# Nanobody substitutions against a Streptomyces acyl carrier protein

The target was an acyl carrier protein from Streptomyces.

Target sequence: MSAMYDRLVDLLVDRFEVDRSEIGPDTRFEDLDMDSLFLVELLLVIQSEFKVDIAEDAATPGDTITAVAELIARESAPAATATTAERA

Starting nanobody (VHH), numbered sequentially along the chain: QVQLVESGGGLVQPGGSLRLSCAASGRGFSFDNVRSLAWFRQAPGQGLEAVATIRVSRGAIYYADSVKGRFTISRDNSKNTLYLQMNSLRAEDTAVYYCAAVFKDNWNLDYWGQGTLVTVSS

Structure prediction before any mutation:
Amino acid sequence: MSAMYDRLVDLLVDRFEVDRSEIGPDTRFEDLDMDSLFLVELLLVIQSEFKVDIAEDAATPGDTITAVAELIARESAPAATATTAERA
Amino acid sequence: QVQLVESGGGLVQPGGSLRLSCAASGRGFSFDNVRSLAWFRQAPGQGLEAVATIRVSRGAIYYADSVKGRFTISRDNSKNTLYLQMNSLRAEDTAVYYCAAVFKDNWNLDYWGQGTLVTVSS
Repeated sequence: MSAMYDRLVDLLVDRFEVDRSEIGPDTRFEDLDMDSLFLVELLLVIQSEFKVDIAEDAATPGDTITAVAELIARESAPAATATTAERA
Repeated sequence: QVQLVESGGGLVQPGGSLRLSCAASGRGFSFDNVRSLAWFRQAPGQGLEAVATIRVSRGAIYYADSVKGRFTISRDNSKNTLYLQMNSLRAEDTAVYYCAAVFKDNWNLDYWGQGTLVTVSS
């Protein structure tokens, strides 16, 4: 469990009014009645609130809360600062 | 196959109004089977933004804070058509507007229209 998992859970509860008791690390978004359009909306909010560059289609309803938290953590991490020179 | 087609975009002055339509057609597509309907937009040089969503299973309608009180999402199931009434338009509302839908039977498959351009300029 990461600090990003806790932040994501807080976002779901506070912004999207999800019942905290329904959320665990193995909970899938589809278990919370969330479809792919909800995930697009959620990922857009995450981009804005967490200031990370995540594609709006980076997650599916079959993904767990933990898997998405790990994605956010990866895209927030300093590893993004090391790669631009290799591609250009 | 399912197609979503937006219409109603155009050039309008600040303070004006437009109504966008999204007509759905194709085999197997019916608003009786839809789970979610939404309008998104993308301004030039900006990322995608969720504008308004109908979540059918929960009977809920959501609006972005930036449009709340000015835009109204609605639908007519008999015509398989989604609407966005846009009032009190601002320059910041200039964007390509997309409609999107998800069916009840496949939560992973979202359908998107091609977009319609709205330009708000004096």

All structures and binding effects described here were predicted by computation, and none was measured in a laboratory.

## L109M

The first candidate, L109M in the binder's CDR3, was predicted to be tolerated, and the starting design remained the parent sequence. Leucine only grazed target S36, and methionine did the same, so exchanging these hydrophobic side chains altered little at the interface.

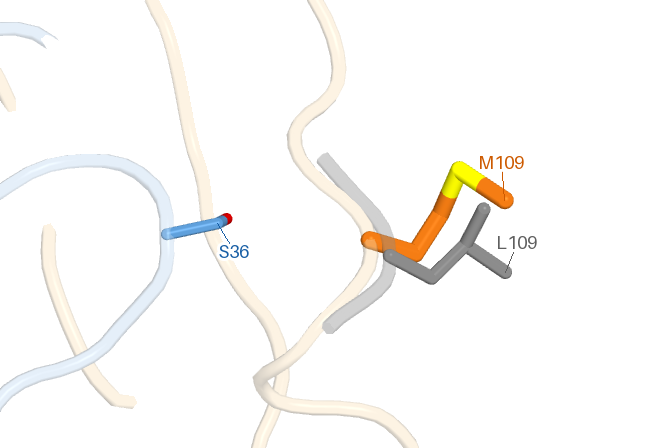
L109M beside target S36, with the old side chain in gray, the new one in orange and the target in blue. These views use one predicted model apiece and draw its polar contacts as dashes; the discussion ignores those that don't recur across predictions.

## L109N

L109N also left predicted binding about the same and was not kept. Polar asparagine made the same marginal contact with target S36, suggesting that this position was too peripheral for its polarity to matter much.

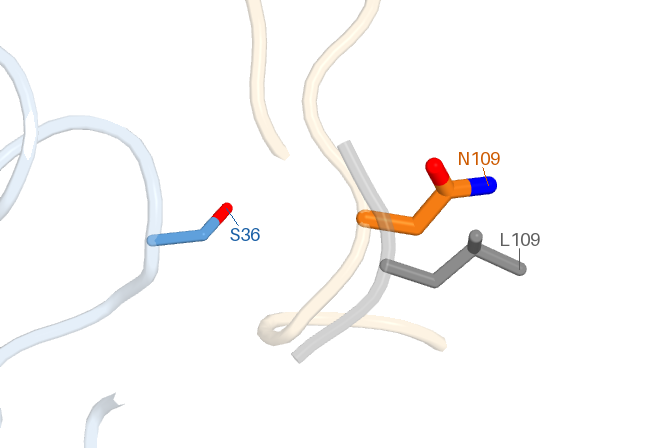
L109N beside target S36.

## R58K

In CDR2, R58K was predicted to be neutral, so the parent sequence stood. Arginine formed a salt bridge with target D33, whereas the shorter lysine scarcely reached that residue. The bridge apparently contributed little, as is common when water competes for charged groups.

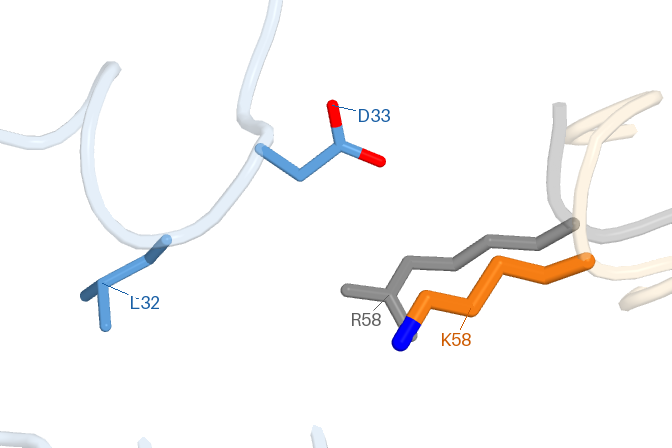
R58K with target L32 and D33.

## R35K/N108V

Together, R35K in CDR1 and N108V in CDR3 were predicted to impair binding, and the pair was dropped. Binder R35 had formed salt bridges with target D33 and D35 and a hydrogen bond to the D33 backbone, while binder N108 had rested against target P61. The candidate could not be placed reliably on the target, and this comparison could not assign the loss to either substitution.

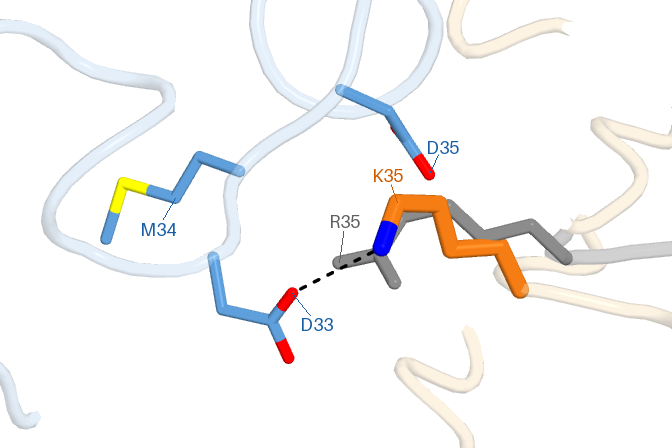
R35K with target D33, M34 and D35.

## V102K

The CDR3 substitution V102K was predicted to destabilize the complex and was not retained. Valine had lain against target D35 and L37, and no dependable binding arrangement emerged for lysine. Although the nearby aspartate offered an opposite charge, a long, charged side chain was probably a poor fit beside the target's leucine.

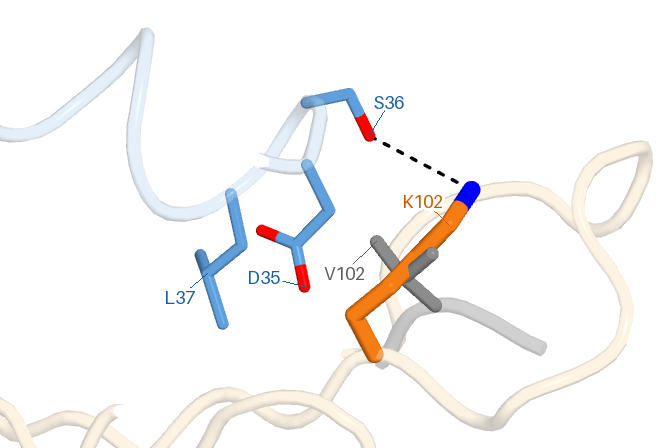
V102K with target D35, S36 and L37.

## W107S

Predicted binding hardly changed with W107S in CDR3, and the parent sequence stayed in place. Tryptophan had spread across target E30, D33, M34 and D35, of which serine reached only D35. Binder R35 also lost its hydrogen bond to the target D33 backbone and its salt bridge with D35.

The main chain at binder position 107 nevertheless kept its hydrogen bonds to target S36. Those may have mattered more than the broad coverage of the ring.

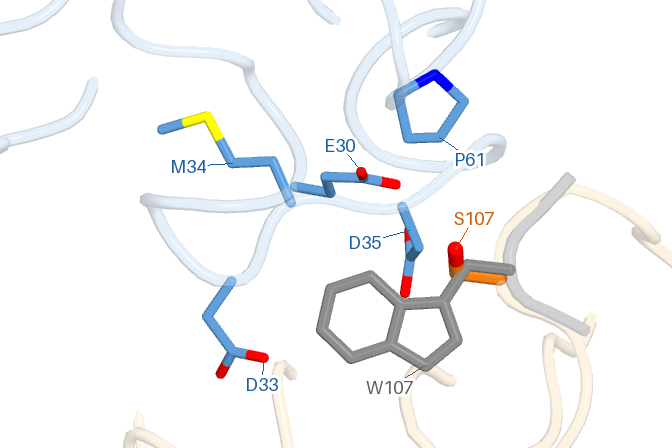
W107S with target E30, D33, M34, D35 and P61.

## V102Y

V102Y was predicted to be severely damaging and was discarded. Valine had fitted against target D35 and L37, but the tyrosine candidate had no trustworthy placement. Taken with the lysine result, this suggested a confined space that suited a compact hydrophobic residue better than a longer or bulkier one.

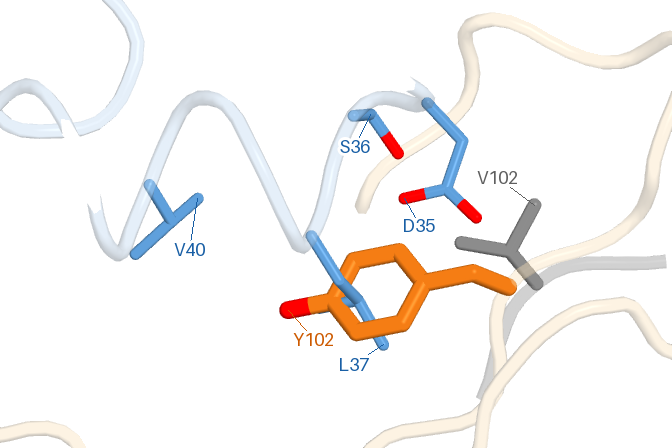
V102Y laid onto the parent sequence's pose, with target D35, S36, L37 and V40.

## A101W

The candidate carrying A101W in CDR3 was predicted to impair binding, so alanine stayed. Alanine had only brushed target L37, and tryptophan found no consistent contact with the target. The interface contacts did not explain the loss, though the large ring may have disturbed the binder's own loop.

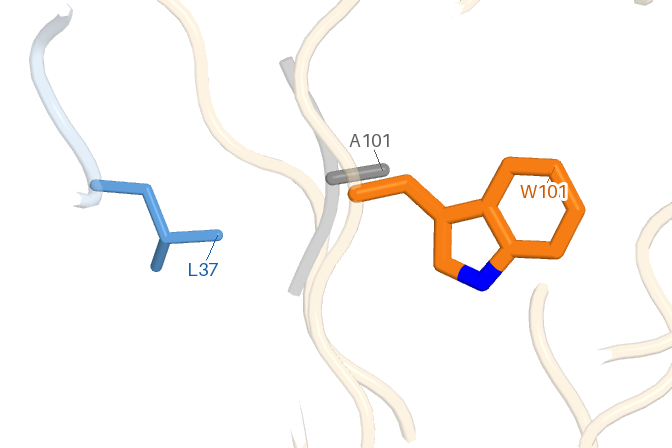
A101W beside target L37.

## S36Y

In the binder's CDR1, S36Y was predicted to destabilize the complex strongly and was rejected. The serine had hydrogen-bonded to target D35 while sitting against target L37. With tyrosine, the binding geometry became uncertain. Tyrosine also offered a hydroxyl, but at the end of a ring that probably could not fit so close to the target.

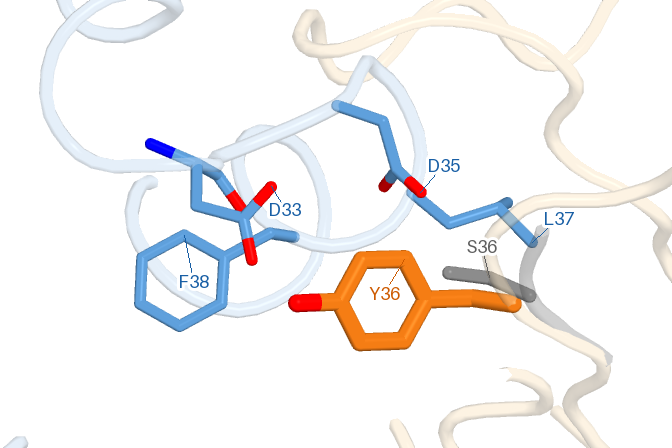
Binder S36Y laid onto the parent sequence's pose, with target D33, D35, L37 and F38.

## R35Y

R35Y was predicted to be tolerated, though it did not displace the parent sequence. Arginine's salt bridges with target D33 and D35, and its hydrogen bond to the D33 backbone, gave way to simple contact between tyrosine and D35. A positive charge here therefore seemed dispensable, despite the acidic surface opposite.

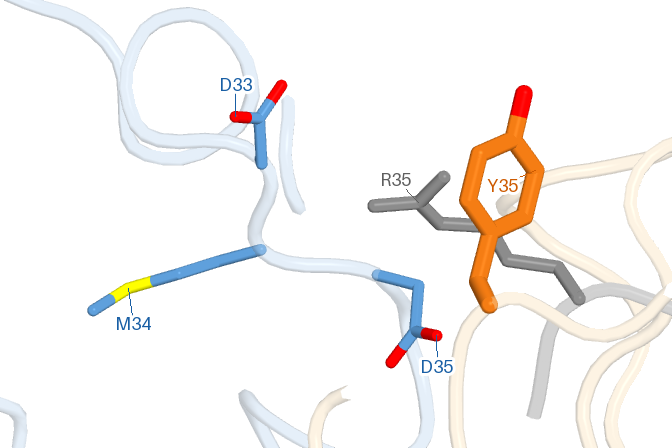
R35Y with target D33, M34 and D35.

## R35S/T53Y

Combining R35S with T53Y in CDR2 was predicted neither to improve nor to impair binding, and the pair was not carried forward. Binder S35 replaced arginine's interactions with a hydrogen bond to target D35. Where threonine had only skimmed target E41, binder Y53 lay against target L37, F38 and E41 and hydrogen-bonded to D35.

Salt bridges also appeared between binder R58 and target E22, and between binder D65 and target R15. Gains and losses may have cancelled, or the added contacts may have been worth little.

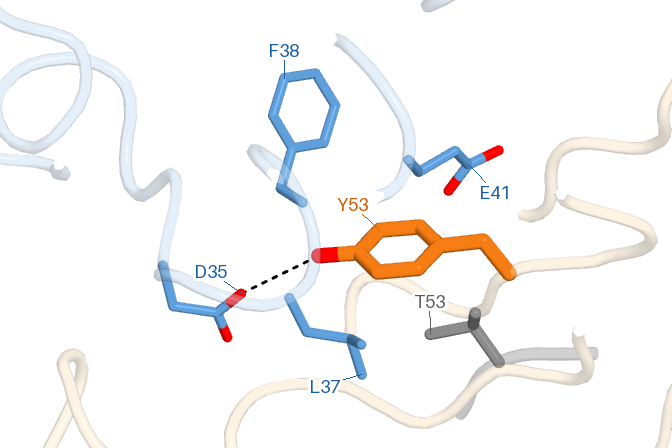
T53Y with target D35, L37, F38 and E41.

## A100W

A100W in CDR3 was predicted to impair binding severely, and the parent sequence was retained. Alanine's methyl group had sat directly against target L37, as had binder A38, F40 and V102. The tryptophan candidate could not be positioned with confidence, plausibly because the ring took up space needed by the target's leucine.

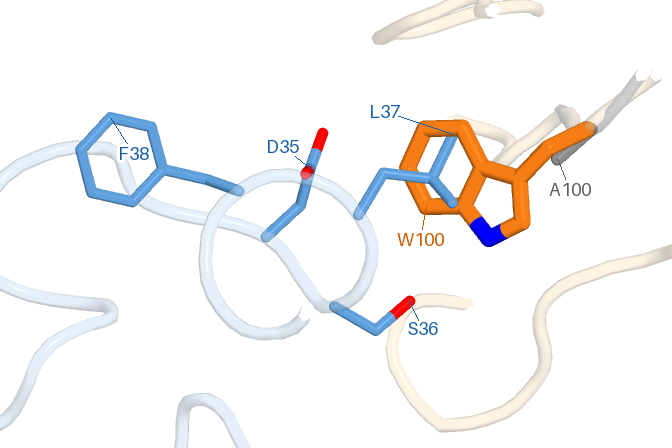
A100W laid onto the parent sequence's pose, with target D35, S36, L37 and F38.

## A101Q

A101Q was predicted to be damaging and was set aside. Alanine's contact with target L37 had been slight, and the glutamine candidate gave no reliable complex to inspect. Since both an aromatic and a polar replacement fared worse, a small residue here may have helped CDR3 hold its shape.

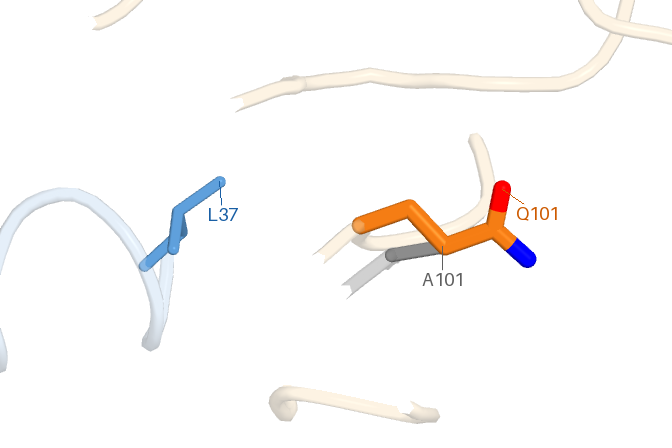
A101Q beside target L37.

## W107M

W107M was predicted to improve binding, and this candidate became the parent sequence. Methionine preserved the main-chain hydrogen bonds to target S36 and the contacts with target E30 and D35. It gave up target D33 and M34 but reached P61. As with serine, binder R35 lost its bond to the target D33 backbone and its salt bridge with D35.

A flexible, nonpolar side chain may have followed this surface better than rigid tryptophan while supplying packing that serine could not.

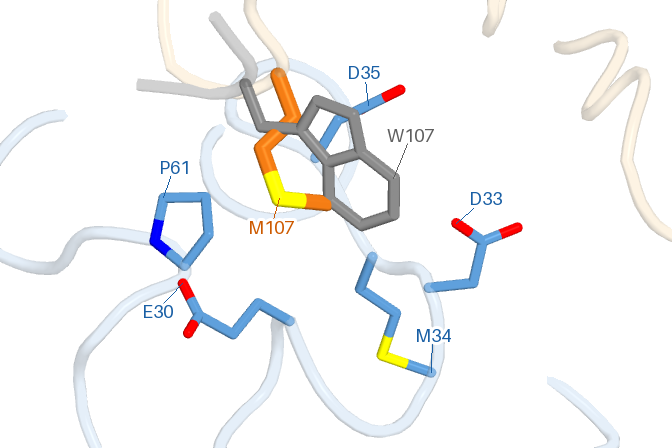
W107M with target E30, D33, M34, D35 and P61.

## R35K

On the parent sequence containing M107, R35K alone was predicted to make little difference and was not adopted. Lysine maintained arginine's salt bridge with target D33 and its contact with D35, and also leaned against D33. This pointed to N108V, or to the combination, as the source of the earlier R35K/N108V loss, although the parent sequence had since changed.

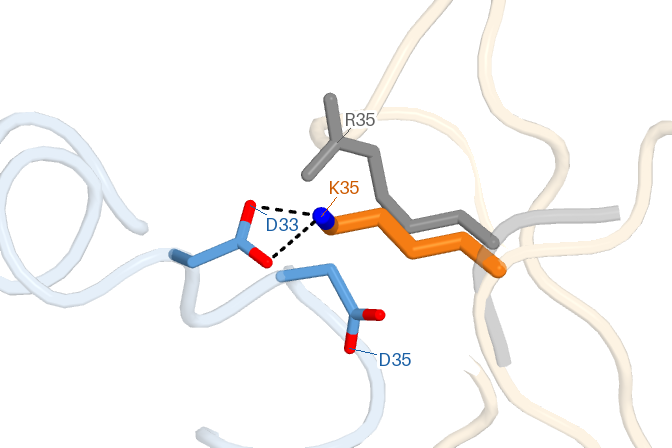
R35K with target D33 and D35.

## S36E/Y62Q

The binder substitutions S36E/Y62Q were predicted to destabilize the complex greatly, and neither was kept. Binder S36 had hydrogen-bonded to target D35, while Y62 in CDR2 had made only glancing contact with target R15 and E41. No convincing arrangement was found for the candidate. A larger, negative side chain beside target D35 could have caused crowding and repulsion, but an effect of Y62Q could not be excluded.

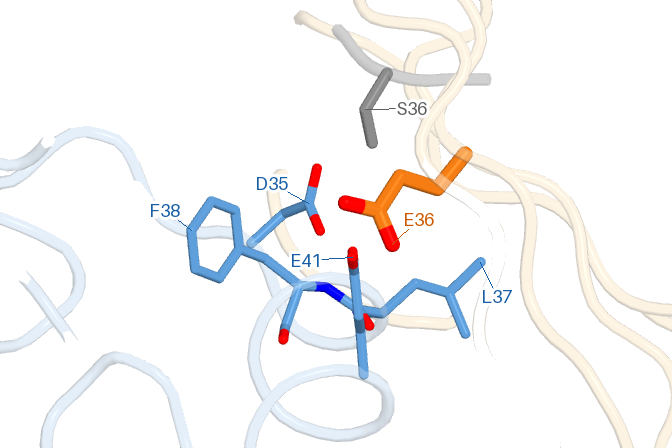
Binder S36E with target D35, L37, F38 and E41.

## N108Y/D110I

In CDR3, N108Y/D110I was predicted to be advantageous, and both substitutions joined W107M in the parent sequence. Asparagine had contacted only target P61. Tyrosine lay along target T60 and P61 and hydrogen-bonded to E30 and the G62 backbone, while its own main chain bonded to target S36.

At binder position 110, aspartate's hydrogen bond to target S36 was exchanged for isoleucine's packing against target S36 and L37. Binder W112 lost contact with target V40. The gain could have reflected tyrosine's longer reach, the replacement of a negative charge with a nonpolar group near an acidic target, or both.

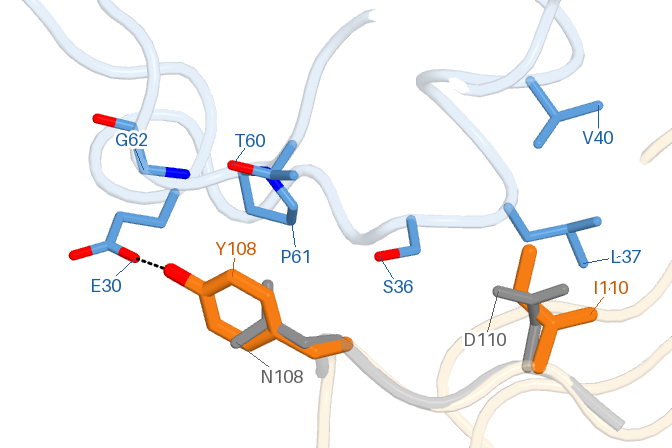
N108Y/D110I with target E30, S36, L37, V40, T60, P61 and G62.

## R55Y

R55Y in CDR2 was predicted to stabilize the complex and was added to the parent sequence. Arginine had contacted target F38 and hydrogen-bonded to the backbone of target L32. Tyrosine stayed against F38 and bonded to target E41 instead. An aromatic ring tipped with a hydroxyl probably suited these neighbouring nonpolar and acidic residues on the helix.

Elsewhere, binder R35 regained its bond to the target D33 backbone, binder S36 met target L37, and binder R58 met target M34. Contacts of binder Y62 with target R15 and binder A100 with target L37 were lost, so wider adjustments may also have played a part.

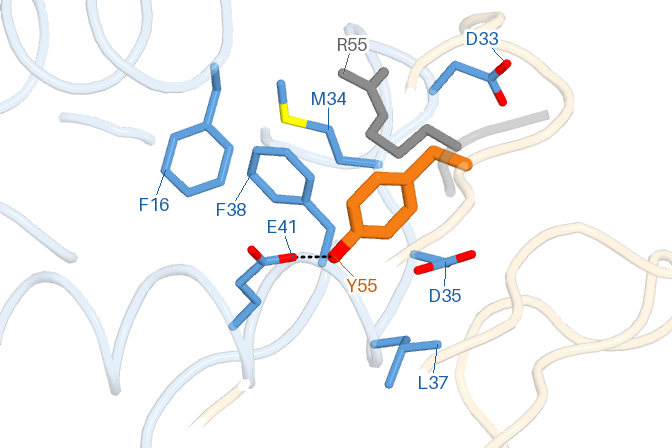
R55Y with target F16, D33, M34, D35, L37, F38 and E41.

## Y108D

Y108D was predicted to impair binding, so tyrosine was retained. Aspartate kept the main-chain hydrogen bond to target S36 but lost the packing against target T60 and P61 and the bonds to E30 and G62. This supported a role for the tyrosine side chain, though repulsion between aspartate and target E30 may have added to the loss.

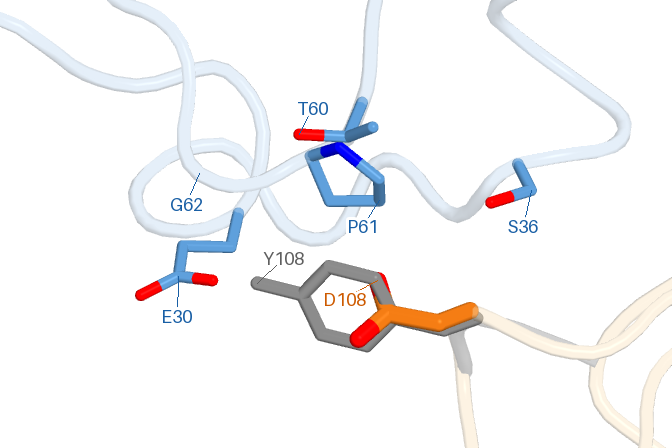
Y108D with target E30, S36, T60, P61 and G62.

## R55Y/W107M/N108Y/D110I

The best design overall carried R55Y/W107M/N108Y/D110I. Together these substitutions were predicted to improve binding greatly over the starting nanobody, and the interface was modelled with confidence.

Final sequence: QVQLVESGGGLVQPGGSLRLSCAASGRGFSFDNVRSLAWFRQAPGQGLEAVATIYVSRGAIYYADSVKGRFTISRDNSKNTLYLQMNSLRAEDTAVYYCAAVFKDNMYLIYWGQGTLVTVSS

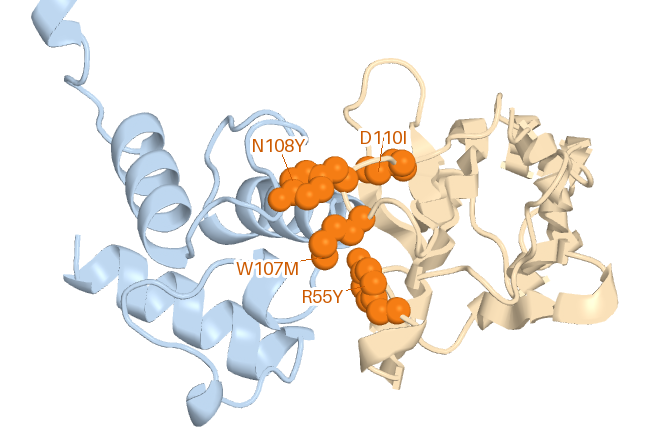
The whole final complex, with the target in pale blue, the binder in pale orange and the side chains that differ from the start as orange spheres.

## What the predictions favored against this target

The predictions favored a close, largely nonpolar fit around target L37. In the final model, binder S36, A38, F40, V102 and I110 surrounded it, while framework F40 and L48 covered target L44 farther along the helix. Compact residues were preferred at binder positions 36, 100, 101 and 102. Every candidate that enlarged one of them was predicted to impair binding, making aromatic or long polar side chains there the main thing to avoid.

In CDR3, the favored design used the main chain at positions 107 and 108 to hydrogen-bond with target S36. Flexible methionine did best at 107. At 108, the predictions preferred tyrosine, which spanned target E30 and the T60 to G62 loop, over a short acidic residue. Hydrophobic I110 accompanied it, but its separate contribution was not established. In CDR2, tyrosine at 55 supplied both a ring for target F38 and a hydroxyl for target E41.

The acidic loop containing target D33 and D35 was met by binder R35, S36, S57 and R58, yet positive charge alone was a poor guide. Salt bridges from positions 35 and 58 could be lost at little predicted cost, and lysine at 102 was predicted to be damaging. Peripheral position 109 was indifferent to the replacements tried. Overall, the predictions favored keeping the centre compact and placing side chains that combined packing with hydrogen bonding around its edge.